# Editing a nanobody against a Shewanella phage tail assembly protein

The target was a phage tail assembly protein, or possibly one domain of it, from an unclassified Shewanella. Its binding site lay mainly along a helix near the C-terminus and the loop that follows.

Target sequence: MSKNTVITLVNPIKRGDTEIKEITLTKPTAGHLRGLKTANVVELDFDSHKKLVPRLTDLTEAEFLSLDVEDVLTIQTEVAGFFVASKLSQLA

Starting nanobody: QVQLVESGGGLVQPGGSLRLSCAASRSLKGYTEWGWYRQAPGKERESVASHFSSSSINYADSVKGRFTISRDNAKNTVYLQMNSLKPEDTAVYYCTTFDIITGESSWGQGTQVTVSS

In silico complex, binder last:
Amino acid sequence: MSKNTVITLVNPIKRGDTEIKEITLTKPTAGHLRGLKTANVVELDFDSHKKLVPRLTDLTEAEFLSLDVEDVLTIQTEVAGFFVASKLSQLA
Amino acid sequence: QVQLVESGGGLVQPGGSLRLSCAASRSLKGYTEWGWYRQAPGKERESVASHFSSSSINYADSVKGRFTISRDNAKNTVYLQMNSLKPEDTAVYYCTTFDIITGESSWGQGTQVTVSS
């Protein structure tokens, strides 16, 4: 039920002599959200995700900022998915 | 705007399987929610499955454990694997998308699934 989400990067980034090819995303708890607004996270606010993603992964903020935009969007979407109520499961 | 085309429908025996596909006319953003709906004759349209992210996947109670929604970004396509089909699953199945940023939605024209002995 509760388990980590693994995201494969389209464009790996460097960490010293190695590459980061996958990001493991931990399911957020209330403590991870300290100083953040849930509405901003759901709306993909970049500054909110910049603070939150390093709390949920082993990425540093600098590493997050070095990602290609398409990988950033994928990560942001997976993070928002922990908070977003499905719209398409609610239609009659 | 985005055009959605469903395929994979057909006639199948009870207990059989089908895989529905929905191809979008252009690449959609990662923050697009995809869904499958169905409408049987004389009944209201109902949500079957939805997919926003790997952690945000939903199913109607009547299909849980039998149907699986999945997404292939390289092919700009979403799938509905339907196993252990029952006559009650007979309906026109529609693919739909919802952009969580703009609030825009799109619908396909539907594909017929008929489950009968």

All structures and outcomes described here were predicted by computer, and none was measured in an experiment. Residues are numbered sequentially along each chain, not by an antibody scheme. Every trial edited the best nanobody so far, called the template.

## Trial 1

The nanobody received tyrosine in place of both Glu33 (CDR1) and Phe98 (CDR3). Glu33 had hydrogen-bonded to target Ser86 and the backbone of Lys87 and Leu88, while Phe98 rested against the latter two.

The variant underperformed the template in silico and could not be placed reliably. Tyrosine probably could not reproduce a carboxylate's grip on neighboring backbone amides.

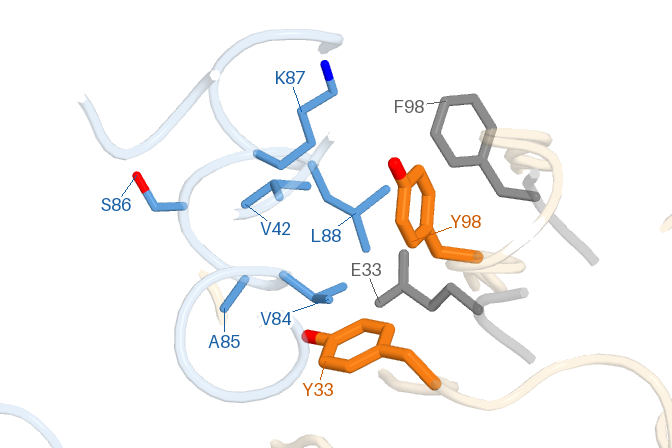
Tyrosine in place of Glu33 and Phe98 near target Ser86, Lys87 and Leu88, with old side chains gray, new ones orange and target residues blue. In every panel, a dashed line is a polar contact in that particular model; some don't hold up in repeat predictions, and the text doesn't count them.

## Trial 2

The edits were leucine in place of Phe52 (CDR2), which lay against target Thr77 and Gly81, and aspartate in place of Thr97 (CDR3), which grazed Leu88.

In silico, this pair underperformed. Its binding geometry was uncertain, leaving no contacts to explain the loss.

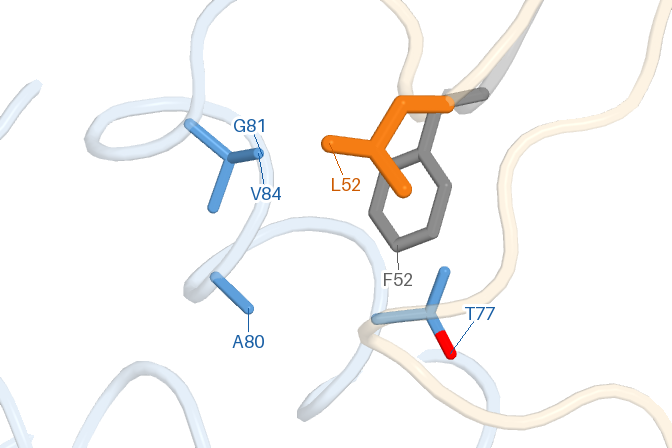
Leucine in place of Phe52, near target Thr77, Gly81 and Val84.

## Trial 3

Glutamate in place of Asn58 (CDR2) accompanied glycine in place of Phe98. Asn58 had touched target Ser89, and Phe98 had covered Lys87 and Leu88.

The result underperformed in silico, with no dependable placement. Removing the ring may have left the target loop poorly supported.

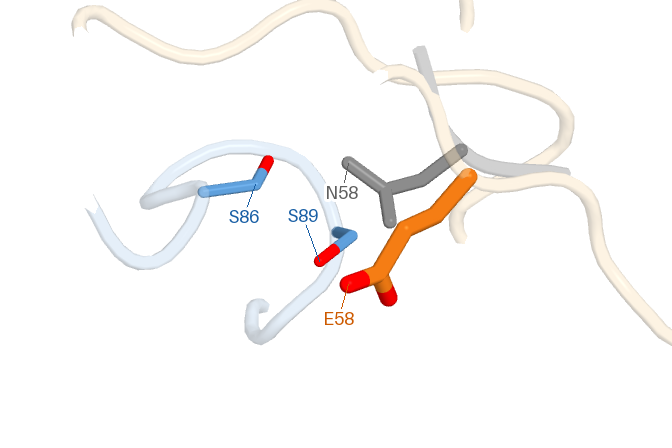
Glutamate in place of Asn58, overlaid on the template's pose near target Ser86 and Ser89.

## Trial 4

This trial put aspartate in place of Glu33, the partner of target Ser86 through Leu88, and lysine in place of Ser53 (CDR2), which touched Glu78.

The design underperformed in silico and found no clear orientation. Although lysine could complement Glu78, aspartate may have been too short to reach the loop backbone.

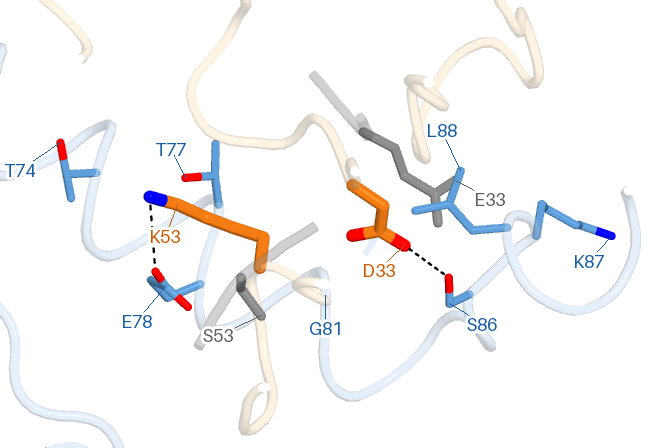
Aspartate in place of Glu33 and lysine in place of Ser53, with target Glu78 and Ser86 through Leu88.

## Trial 5

CDR2 took glycine in place of Ser50 and aspartate in place of Ser54. These serines had hydrogen-bonded to target Ser86 and Glu78, respectively.

Together the edits underperformed in silico, and no trustworthy complex emerged. Plausible costs were the lost hydroxyl at position 50 and a negative charge beside Glu78.

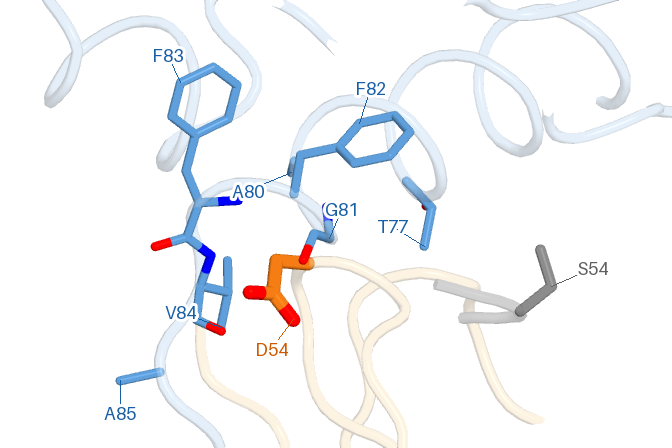
Aspartate in place of Ser54, overlaid on the template's pose with target Thr77, Gly81 and Phe82.

## Trial 6

Tyrosine in place of Gly30 (CDR1) came with asparagine in place of Ser54. Gly30 had brushed target Leu73 and Thr77, while Ser54 hydrogen-bonded to Glu78.

The variant underperformed in silico, its position unresolved. A bulky ring may have crowded the target helix, though asparagine could also have contributed.

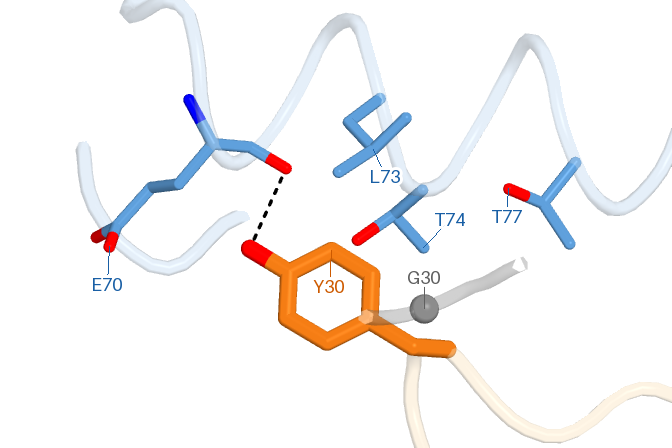
Tyrosine in place of Gly30, near target Leu73 and Thr77.

## Trial 7

The edits were valine in place of Lys29 (CDR1), which had no steady target contact, and glutamine in place of Ser54, the partner of target Glu78.

This design outperformed the template in silico and replaced it. Gln54 kept the backbone hydrogen bond to Glu78, packed against Thr5 and Glu78, and bonded to the backbone of Val6. The nanobody's Gly30 gained a backbone hydrogen bond to Thr77, while Val29 made no steady contact. Glutamine's reach to the target strand probably helped, although neither edit was tested alone.

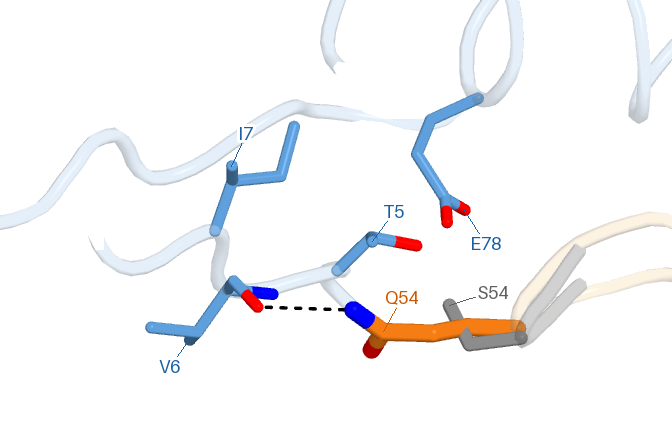
Glutamine in place of Ser54, with target Thr5, Val6 and Glu78.

## Trial 8

Alanine in place of Ser53, beside target Glu78, was combined with leucine in place of Phe98, against Lys87 and Leu88.

The combination underperformed in silico. Both positions kept their partners, and nanobody Val29 reached Leu73, but Gly30 lost its bond to Thr77. That loss, or leucine's smaller surface, may have been responsible.

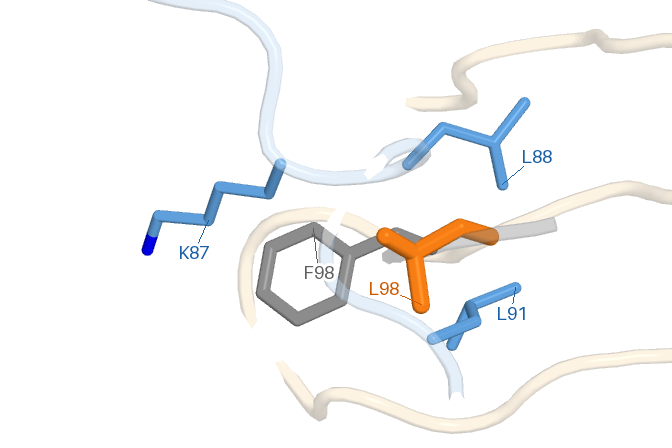
Leucine in place of Phe98, with target Lys87, Leu88 and Leu91.

## Trial 9

The nanobody received alanine in place of Gly30, whose backbone bonded to target Thr77, and tyrosine in place of Thr96 (CDR3), which touched Leu88.

It underperformed by a wide margin in silico and lacked a reliable pose. Both edits added bulk, perhaps where there was little room.

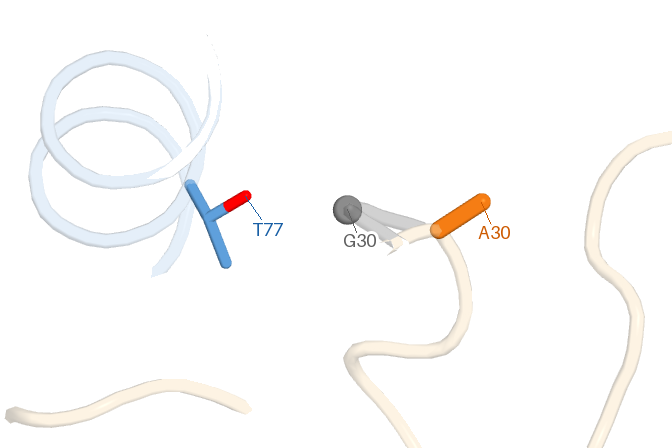
Alanine in place of Gly30, overlaid on the template's pose beside target Thr77.

## Trial 10

Phenylalanine in place of Ser55 (CDR2) accompanied tyrosine in place of Phe98. Ser55 had touched target Phe82, and Phe98 had met Lys87 and Leu88.

In silico, the variant underperformed. The old contacts persisted and Phe55 also reached Lys3 and Asn4, so the contacts did not explain the decline.

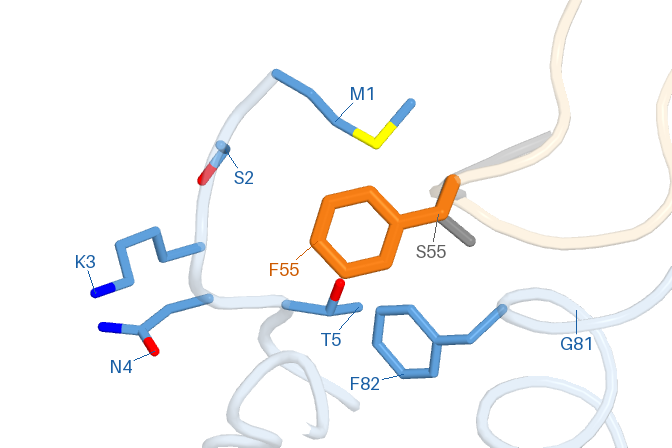
Phenylalanine in place of Ser55, with target Lys3, Asn4 and Phe82.

## Trial 11

This trial put glycine in place of Ser50, which hydrogen-bonded to target Ser86, and tyrosine in place of Gln54, which bridged Val6 and Glu78.

The pair underperformed heavily in silico, with no credible placement. Removing hydrogen-bonding groups suited to two separate patches may have loosened the interface.

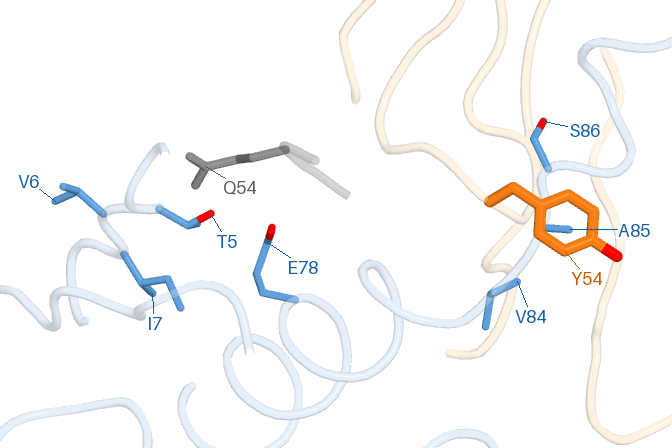
Tyrosine in place of Gln54, overlaid on the template's pose with target Thr5, Val6 and Glu78.

## Trial 12

Valine in place of Trp34 (CDR1), which only grazed target Leu88, came with tyrosine in place of Phe98, which lay against Lys87 and Leu88.

The variant outperformed in silico and became the template. Both positions kept their contacts, while framework Tyr37 lost touch with target Leu91, so the contacts offered no explanation. Since Tyr98 had appeared in two losing pairs, Val34 may have mattered, perhaps through packing within the nanobody.

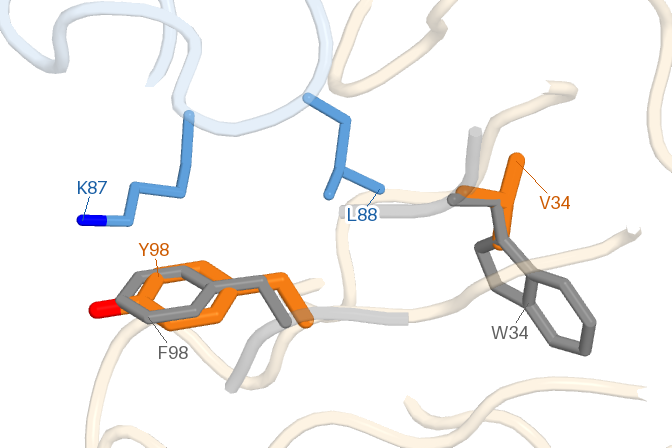
Tyrosine in place of Phe98 and valine in place of Trp34, with target Lys87 and Leu88.

## Trial 13

The edits were tyrosine in place of Glu33, which held target Ser86 through Leu88, and serine in place of Gln54, which met Thr5, Val6 and Glu78.

In silico, the design underperformed severely, and its orientation was uncertain. It probably sacrificed both the carboxylate's loop bonds and glutamine's reach.

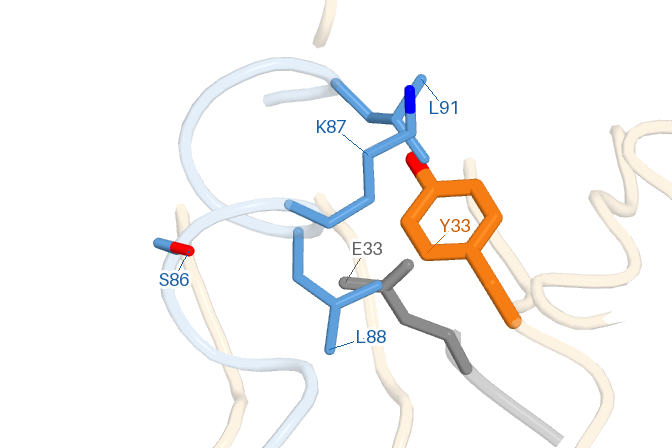
Tyrosine in place of Glu33, near target Ser86, Lys87 and Leu88.

## Trial 14

Lysine in place of Phe52 accompanied histidine in place of Ile101 (CDR3). In this template Phe52 covered target Thr77, Ala80 and Gly81, and Ile101 touched Glu43.

The variant greatly underperformed in silico and could not be positioned with confidence. A charge against this largely nonpolar helix face was a likely cost.

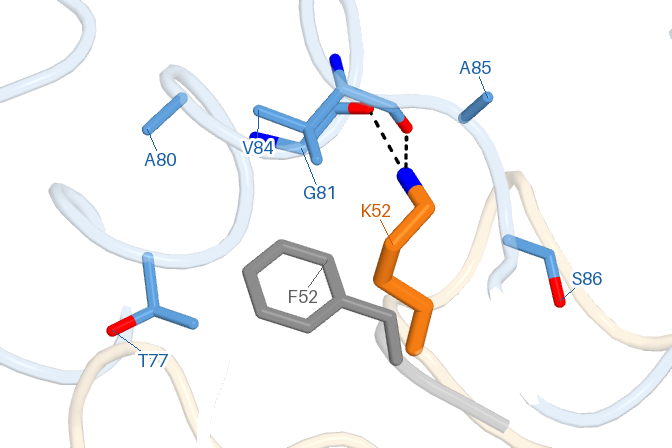
Lysine in place of Phe52, near target Thr77, Ala80, Gly81 and Val84.

## Trial 15

The nanobody took phenylalanine in place of Tyr31 (CDR1), which touched target Leu44, and leucine in place of Phe52, which covered Thr77, Ala80 and Gly81.

These edits outperformed the template in silico and were carried forward. Phe31 nestled among Val42, Leu44, Thr77, Ala80, Gly81 and Val84, while Leu52 met Val84. Nanobody Val29 and Tyr37 picked up Leu73 and Leu91, respectively. Leu52 had been in a losing pair in trial 2, so the edits may have cooperated, with leucine vacating a hydrophobic patch that suited a ring without a hydroxyl.

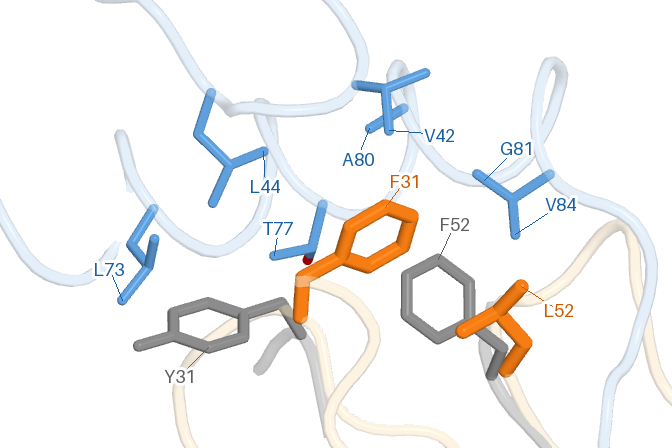
Phenylalanine in place of Tyr31 and leucine in place of Phe52, with target Val42, Leu44, Ala80 and Val84.

## Trial 16

CDR1 received threonine in place of Gly30, by now only brushing target Leu73 and Thr77, and valine in place of Thr32, which had no steady contact.

The result underperformed in silico. Neither new residue engaged the target consistently; a branched residue may have suited the loop's shape less well than glycine.

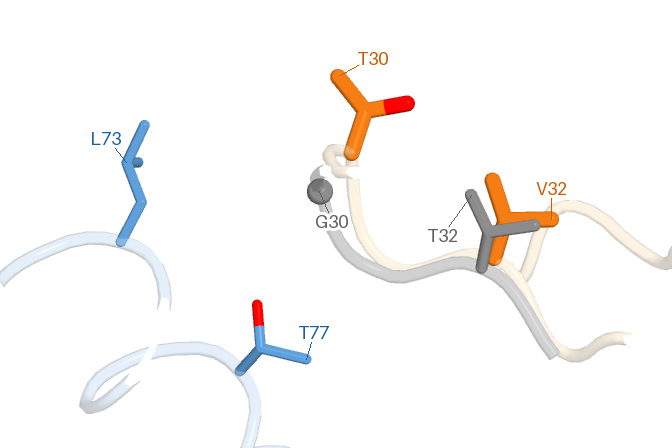
Threonine in place of Gly30 and valine in place of Thr32, with target Leu73 and Thr77.

## Trial 17

Alanine in place of Ser53, beside target Glu78, came with lysine in place of Gly103 (CDR3), which had no lasting target contact.

In silico, the pair underperformed by a large margin. Ala53 still touched Glu78 and Lys103 found no steady partner, so the contacts left the loss unexplained.

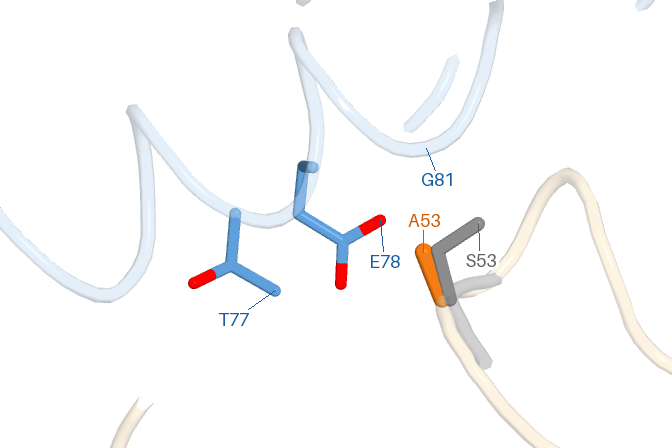
Alanine in place of Ser53, near target Thr77, Glu78 and Gly81.

## What the target wants from a binder

The best design came from trial 15 and carried Val29, Phe31, Val34, Leu52, Gln54 and Tyr98. It far outperformed the starting nanobody in silico, although its predicted interface was only moderately confident.

Final nanobody: QVQLVESGGGLVQPGGSLRLSCAASRSLVGFTEVGWYRQAPGKERESVASHLSQSSINYADSVKGRFTISRDNAKNTVYLQMNSLKPEDTAVYYCTTYDIITGESSWGQGTQVTVSS

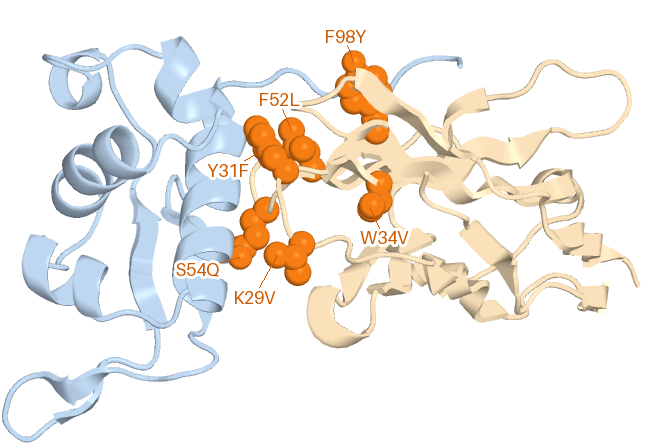
The final complex, with the target pale blue, the nanobody pale orange and side chains that differ from the start as orange spheres.

The predictions favored a binder that held three patches. At the target's Ser86 to Ser89 loop, they favored hydrogen bonds from Glu33, Tyr37, Ser47 and Ser50, with an aromatic ring at position 98. At the hydrophobic patch around target Leu44, Ala80 and Val84, they favored Phe31 paired with the smaller Leu52. Between target Val6 and Glu78, they favored the long, neutral amide of Gln54.

They disfavored designs that replaced the binder's Gly30, Glu33, Ser50 or Ser53, put a charge at position 52 or 54, enlarged Thr96, or removed the ring at 98. Because every edit was made in a pair, each of these single-position preferences remains an inference.